# Mutations in a nanobody designed against a HigA antidote protein

The target was an addiction module antidote protein of the HigA family, from Pseudomonadota.

Target sequence: MLMRAVHPGAVLKDELDELGITPTEFARQIDVPPNRISQIIAGKRAVTGDTALRFGHWFGTDPQFWLNLQSAYEIRVATKKAGHEIARLPVRAGAA

Starting nanobody, numbered sequentially rather than by an antibody scheme: QVQLQESGGGLVQAGGSLRLSCAASGSISSFDRTGWYRQAPGKEREFVAAIFSNGILLYADSVKGRFTISRDNAKNTVYLQMNSLKPEDTAVYYCAVAIFSVGITRYWGQGTQVTVSS

A model of the two together, with the target as the first chain:
């Protein structure tokens, strides 16, 4: 079932709040600057491959989980911004 | 739907031990995080301990060194061994799981009372 695309930072914040760990302490445990985590939580910074690996290691989950959230978010944002414009473009002839 | 059933709560004297169990209806290896939370009267629910699917453990500072979380995949059960109990540990203890799928979905048990008398 298709779910709403949310920024991975919102998901991260909810889980850290549930576990009672601060963003600063989480950043320390995964060896990244605290501002990287604060920017991701604020939705101002994307989760990239390196970050997804660190999150996956800490949470014990497939790093792909975090990249899937990021990619879904990017498609949602792009759709809201330019979806109507893109829909007017031609499709490949004979496309299935 | 995931169903969780806690057991093992009770009354114990300070310094004593209890072992809580949480039986799950789904395969416990399919949960990304399984953990224990507690809520004392008049207080907000607080995190106690968690075990992640890769075996990483996390403990609240107030219980480190006294509590141990573990799991038995064959019995589909998660345990919380509570040693050196203090009156401050008195609370309803809840088992909870998280599934990291499209987002994070969480399920909660009904809770089991732990009372530590001084």
């Amino acid at each position: 079932m298709l779910m709403r695309a949310v920024h991975p930072g919102a998901v991260l914040k909810d889980e850290l709040d549930e576990l009672g760990i601060t963003p600063t302490e989480f950043a320390r445990q995964i060896d990244v600057p605290p501002n990287r985590i604060s920017q991701i939580i604020a939705g101002k910074r994307a989760v990239t491959g390196d970050t997804a690996l660190r999150f996956g290691h800490w949470f014990g989950t497939d790093p792909q989980f975090w990249l899937n959230l990021q990619s879904a978010y990017e498609i949602r944002v792009a759709t809201k911004k330019a979806g109507h414009e893109i829909a007017r473009l031609p499709v490949r002839a004979g496309a299935a | 739907q995931v169903q969780l059933q806690e057991s093992g709560g009770g009354l114990v004297q300070a310094g004593g031990s209890l072992r809580l169990s949480c039986a799950a209806s789904g395969s416990i290896s399919s949960f990304d995080r399984t953990g224990w939370y507690r809520q004392a009267p008049g207080k907000e629910r607080e995190f106690v301990a968690a075990i992640f699917s890769n075996g990483i453990l996390l403990y609240a500072d107030s219980v480190k060194g006294r509590f141990t979380i573990s799991r038995d995949n064959a019995k589909n059960t998660v345990y919380l061994q509570m040693n050196s109990l203090k009156p401050e540990d008195t609370a309803v203890y809840y088992c909870a799981v998280a599934i990291f799928s499209v987002g994070i979905t969480r399920y909660w048990g009904q809770g089991t009372q732990v009372t530590v008398s001084s």

All structures and binding outcomes here were predicted by computer, not measured.

1. The first design had alanine in place of Ser53, in the nanobody's CDR2 loop, and predicted binding was unchanged. The serine had formed a hydrogen bond to the backbone of target Gly60, whereas alanine, lacking a hydroxyl, made no consistent contact. That bond therefore seemed dispensable here. The starting nanobody remained the working design.

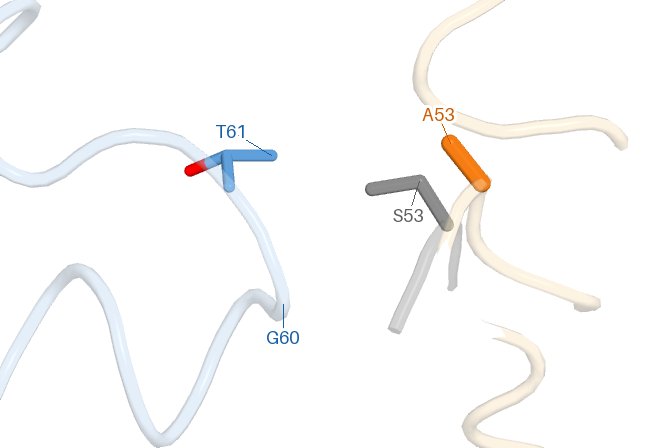
Alanine in place of Ser53 near target Gly60 and Thr61, with the old side chain gray, the new one orange and target residues blue. In every panel, a dashed line is a polar contact in that particular model; the text goes by what most predictions agree on, which may be fewer bonds.

2. Phenylalanine in place of Asp32 in CDR1, with leucine in place of Phe100 in CDR3, was predicted to be tolerated. Leucine kept Phe100's contacts with target Thr61 and Phe65 but lost those with Glu15 and Phe59. The new Phe32 reached both of these while retaining the aspartate's contact with Thr61, so one ring may have compensated for the other. Neither mutation was kept.

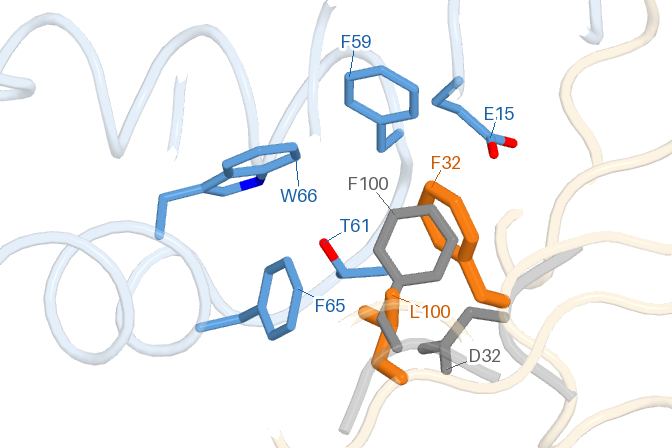
Phenylalanine in place of Asp32 and leucine in place of Phe100, beside target Glu15, Phe59, Thr61 and Phe65.

3. With tyrosine in place of Asn54 in CDR2 and lysine in place of Arg106 in CDR3, predicted binding was reduced. Asn54 had rested against target Gly60, while Arg106 had formed a salt bridge with target Glu15 and touched Glu18. The design could not be placed reliably on the target, leaving the cause unclear, and it was set aside.

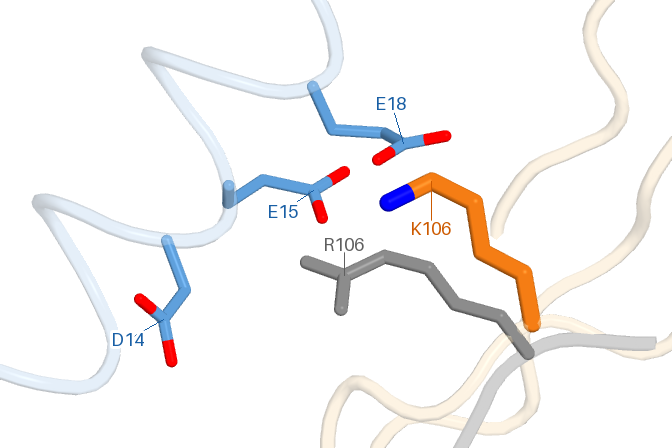
Lysine in place of Arg106, overlaid on the earlier pose near target Asp14, Glu15 and Glu18.

4. Tyrosine in place of Phe100 left predicted binding about the same. The ring still lay against target Glu15, Phe59, Thr61 and Phe65, and it added a hydrogen bond to Glu15. Such a bond may only repay the cost of stripping water from the polar groups. Phenylalanine was retained.

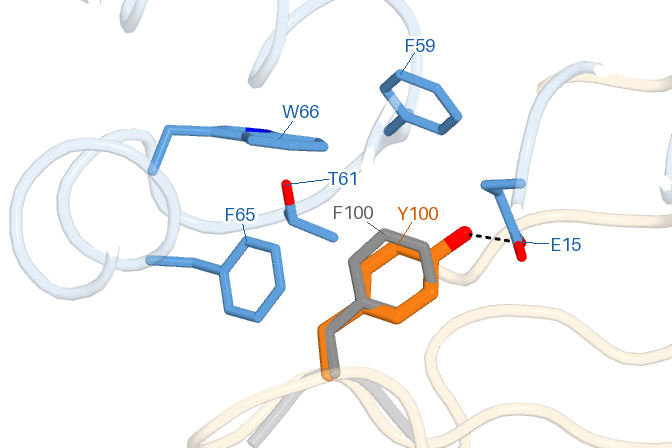
Tyrosine in place of Phe100 among target Glu15, Phe59, Thr61 and Phe65.

5. A design with tryptophan in place of Ile56 in CDR2 and glycine in place of Ser101 in CDR3 came out ahead in the prediction. Isoleucine had only grazed target His57 and Trp58, whereas the larger indole packed against Trp58. Glycine, like serine, scarcely reached target Phe65, but nanobody Ile104 gained contact with that ring, perhaps through a more flexible loop. Either mutation could have contributed, and both entered the working design.

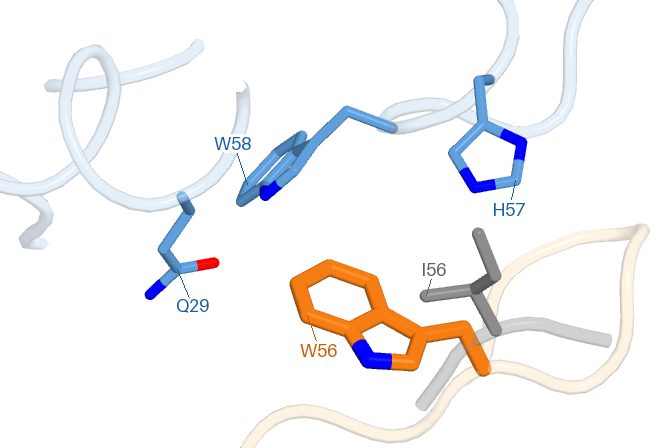
Tryptophan in place of Ile56 beside target Gln29, His57 and Trp58.

6. Valine in place of Leu58 in CDR2, together with tyrosine in place of Ile104 in CDR3, was predicted to be very damaging. Leu58 had packed against target Leu19 and Ile21, and Ile104 against target Val11, Glu15 and Phe65. No dependable bound arrangement emerged. Shortening one side chain and enlarging the other may have spoiled these largely nonpolar fits, and the pair was dropped.

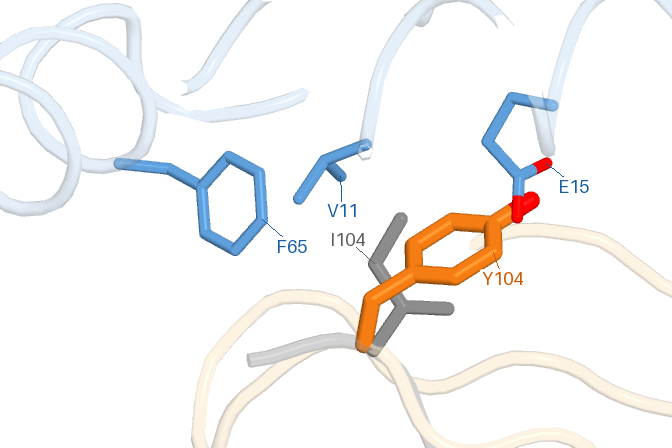
Tyrosine in place of Ile104, overlaid on the earlier pose near target Val11, Glu15 and Phe65.

7. With alanine in place of Arg33 in CDR1 and aspartate in place of Ser53, the modelled interface deteriorated sharply. Arg33 had formed a salt bridge with target Glu15 and touched Leu19, and Ser53 had bonded to the target backbone at Gly60. The new complex was too uncertain to interpret, but removing a positive charge and adding a negative one plausibly suited this acidic site poorly. Neither mutation was retained.

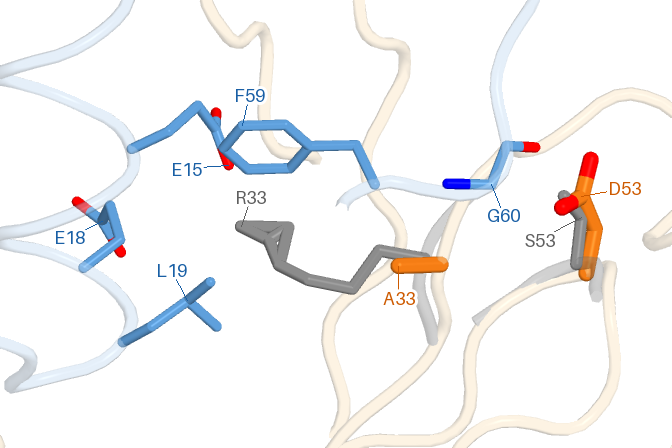
Alanine in place of Arg33 and aspartate in place of Ser53, overlaid on the earlier pose near target Glu15, Leu19 and Gly60.

8. Lysine in place of Arg106, this time alone, greatly improved predicted binding. Arginine had formed a salt bridge only with target Glu15, whereas lysine paired with both Glu15 and Glu18, about one helical turn apart. Nanobody Arg33 also gained a salt bridge to Glu18. This charge pairing apparently outweighed the loss of framework Tyr37's hydrogen bond to the Glu18 backbone and of nanobody Phe100's contact with Glu15. Lys106 joined the working design. The result cast suspicion on Tyr54 in design 3, although the background sequences differed.

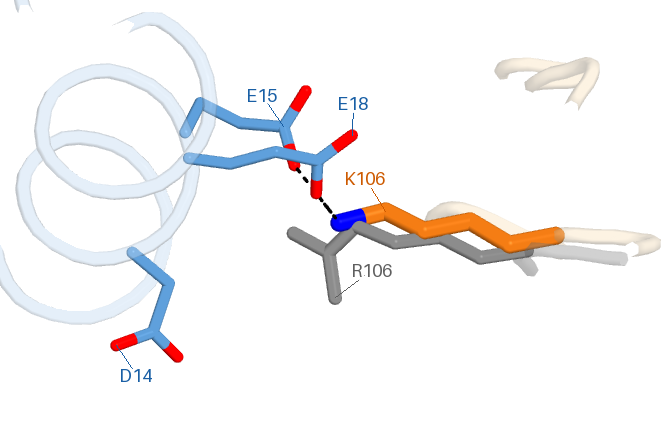
Lysine in place of Arg106 beside target Asp14, Glu15 and Glu18.

9. Asparagine in place of Asp32 made no appreciable difference to predicted binding. The two side chains, similar in shape, both rested against target Thr61, suggesting that the negative charge mattered little. The working design kept aspartate.

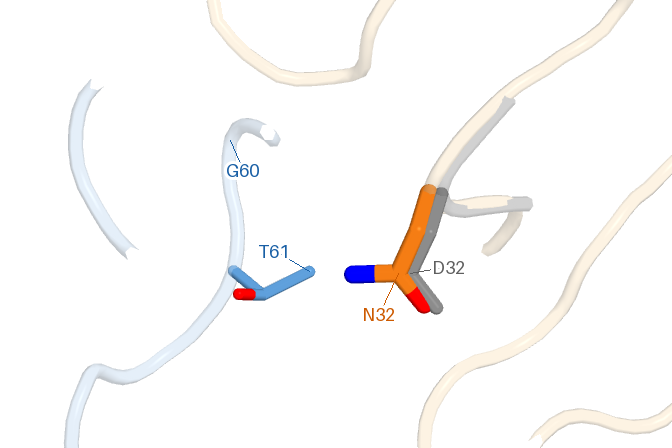
Asparagine in place of Asp32 near target Gly60 and Thr61.

10. A design carrying glutamine in place of Phe52 in CDR2 and arginine in place of Gly101 came out far behind in the prediction. Phe52 had packed against target Trp58 and Phe59. Glutamine still touched Phe59 but exchanged the Trp58 packing for a backbone hydrogen bond, and nanobody Leu58 lost contact with target Ile21. Arginine, like glycine, only brushed target Phe65. Lost nonpolar packing was a plausible cause, though the arginine could not be cleared, and both mutations were discarded.

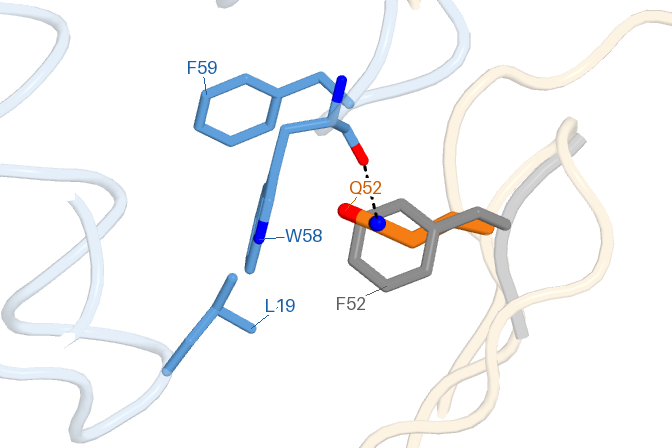
Glutamine in place of Phe52 beside target Leu19, Trp58 and Phe59.

11. Alanine in place of Gly103 and serine in place of Ile104, both in CDR3, greatly reduced predicted binding. Gly103 had hardly touched target Phe65, while Ile104 had covered target Val11, Glu15 and Phe65. No trustworthy pose was found. A small polar serine might have left that patch uncovered, or alanine might have restricted the loop. The working design stood.

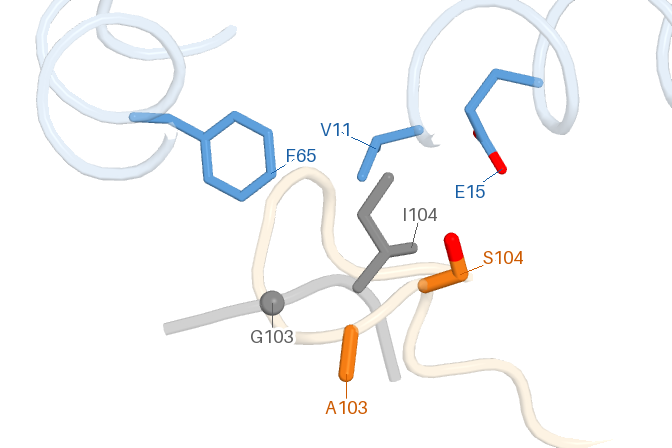
Alanine in place of Gly103 and serine in place of Ile104, overlaid on the earlier pose near target Val11, Glu15 and Phe65.

12. With tryptophan in place of Phe100 and threonine in place of Ile104, the modelled interface deteriorated severely. The nanobody adopted a different pose. Phe100 had contacted target Phe59, Thr61 and Phe65, but tryptophan lay against Val6, Val11, Phe65 and Leu69. Threonine lost the isoleucine's contacts and merely skimmed target Asp14. The new packing apparently could not replace the old, and neither mutation was kept.

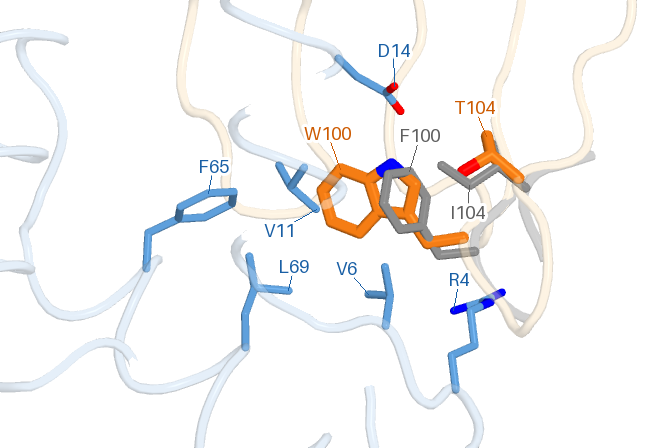
Tryptophan in place of Phe100 and threonine in place of Ile104, with the old nanobody overlaid on the new pose near target Val6, Val11, Asp14, Phe65 and Leu69.

13. Phenylalanine in place of Leu58 was predicted to be highly damaging. Leucine had fitted against target Leu19 and Ile21, and the ring's contacts could not be established. Since both side chains are hydrophobic, size or shape probably mattered here. Leucine stayed.

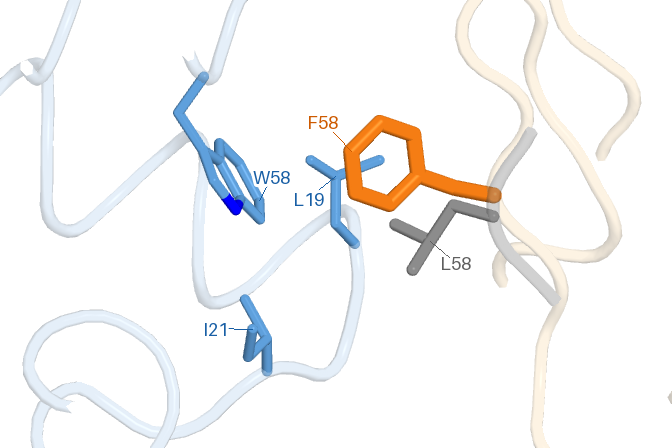
Phenylalanine in place of nanobody Leu58 near target Leu19, Ile21 and Trp58.

14. Leucine in place of Phe100, combined with methionine in place of Gly101, came out far behind in the prediction. Phe100 had lain against target Phe59, Thr61 and Phe65, with Gly101 at the edge of Phe65, but the new design had no reliable placement. Leucine had been tolerated in design 2, so the loss might have reflected the absence of a compensating Phe32, or the methionine's effect on the loop. Both mutations were dropped.

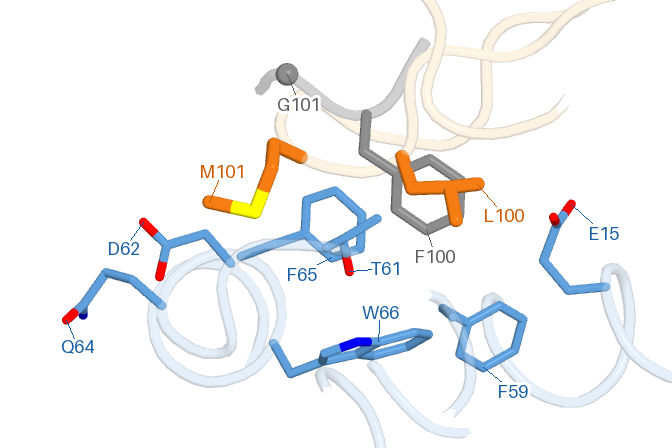
Leucine in place of Phe100 and methionine in place of Gly101, overlaid on the earlier pose near target Phe59, Thr61 and Phe65.

15. With isoleucine in place of Phe52, predicted binding was sharply reduced. Isoleucine preserved the contact with target Phe59 but lost the packing against Trp58, as glutamine had in design 10. This suggested that spanning the two aromatic residues required a broad ring, and phenylalanine was retained.

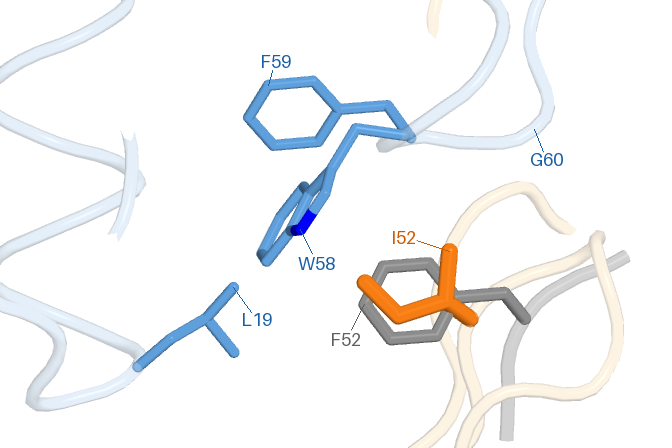
Isoleucine in place of Phe52 beside target Leu19, Trp58 and Phe59.

16. Threonine in place of Ile104, on its own, was predicted to be severely damaging. Isoleucine had packed against target Val11, Glu15 and Phe65, whereas the smaller, more polar threonine yielded no convincing complex and was rejected. A poor fit at this position might therefore also have accounted for designs 6, 11 and 12.

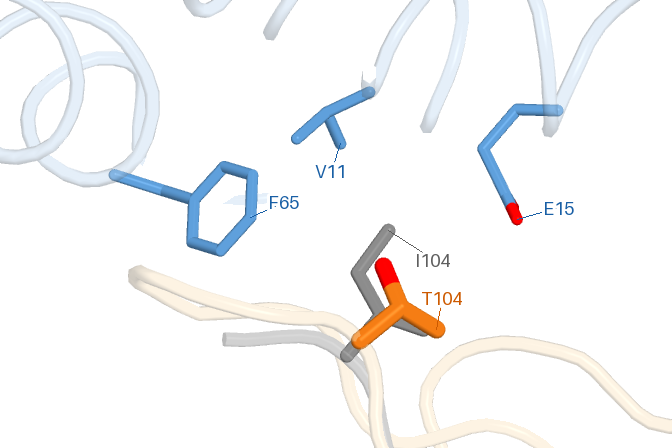
Threonine in place of Ile104, overlaid on the earlier pose near target Val11, Glu15 and Phe65.

17. Phenylalanine in place of Leu58, now with asparagine in place of Gly103, greatly reduced predicted binding. Leucine had contacted target Leu19 and Ile21, and glycine had grazed target Phe65, but the new contacts were uncertain. Phe58 alone had caused a large loss in design 13, so little could be learned about asparagine except that it offered no rescue. Neither was adopted.

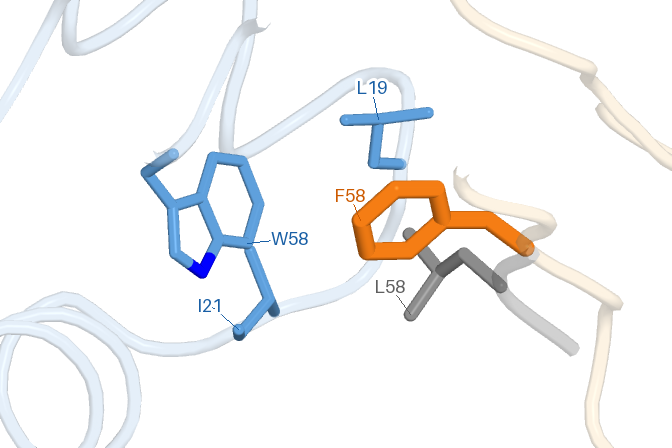
Phenylalanine in place of nanobody Leu58 beside target Leu19, Ile21 and Trp58.

18. A design with histidine in place of both Arg33 and Phe52 fell far behind in the prediction. Arg33 had paired with target Glu15 and Glu18 and touched Leu19, while Phe52 had spanned target Trp58 and Phe59. The binding geometry was unresolved. Histidine, mostly uncharged at neutral pH and more polar than phenylalanine, may have served poorly in either role. The working design was left as it was.

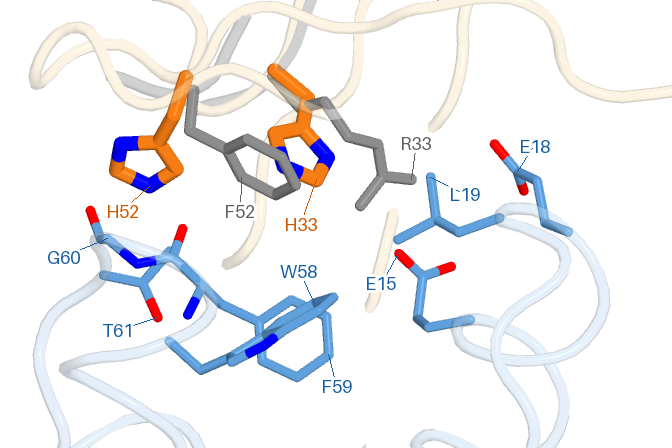
Histidine in place of Arg33 and Phe52, overlaid on the earlier pose near target Glu15, Glu18, Trp58 and Phe59.

19. With asparagine in place of Asp32 and lysine in place of Trp56, the modelled interface improved. Asn32 exchanged the aspartate's contact with target Thr61 for a hydrogen bond to the Gly60 backbone. Lysine, a long hydrocarbon chain ending in an amino group, preserved the packing against target Trp58 and added a hydrogen bond to its backbone. Asparagine alone had been neutral in design 9, so the gain probably came from lysine, by itself or together with Asn32. Both mutations were carried forward.

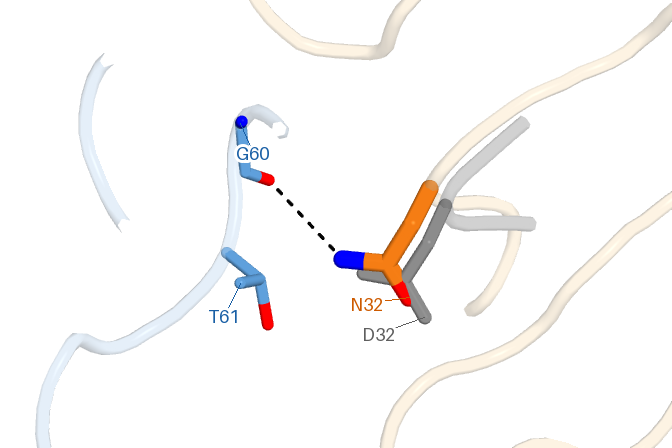
Asparagine in place of Asp32 beside target Gly60 and Thr61.

Design 19 was the best overall, with a confidently modelled interface and predicted binding far better than at the start. It carried asparagine in place of Asp32, lysine in place of Ile56, glycine in place of Ser101 and lysine in place of Arg106.

Final sequence: QVQLQESGGGLVQAGGSLRLSCAASGSISSFNRTGWYRQAPGKEREFVAAIFSNGKLLYADSVKGRFTISRDNAKNTVYLQMNSLKPEDTAVYYCAVAIFGVGITKYWGQGTQVTVSS

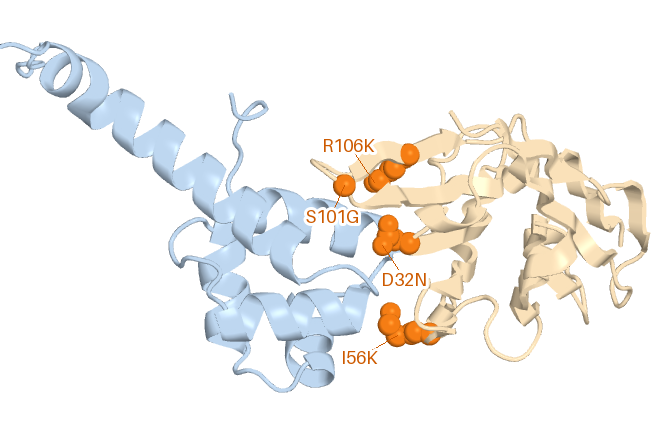
The whole final complex, with the target pale blue, the nanobody pale orange and the side chains that differ from the start as orange spheres.

Against this target, the predictions favored positive charge facing the helix that bears Glu15 and Glu18. Nanobody Arg33 and Lys106 each paired with both glutamates, and lysine clearly outperformed arginine at position 106. They also favored closely fitted hydrophobic side chains on the nanobody: aromatic Phe52 against target Trp58 and Phe59, Leu58 against target Leu19 and Ile21, and Ile104 against target Glu15 and Phe65. Phenylalanine or tyrosine suited nanobody position 100, over target Phe59, Thr61 and Phe65.

At nanobody position 56, the favored designs had a side chain long enough to pack against target Trp58, preferably a lysine that also bonded to its backbone. Gly101 and Asn32 accompanied gains without showing a benefit of their own, and the Ser53 hydroxyl appeared optional. The predictions argued most directly against losing the ring at nanobody position 52, introducing one at 58, or putting a small polar residue at 104. On the weaker evidence of paired mutations, they also discouraged replacing Arg33 or adding bulk at positions 54 and 101.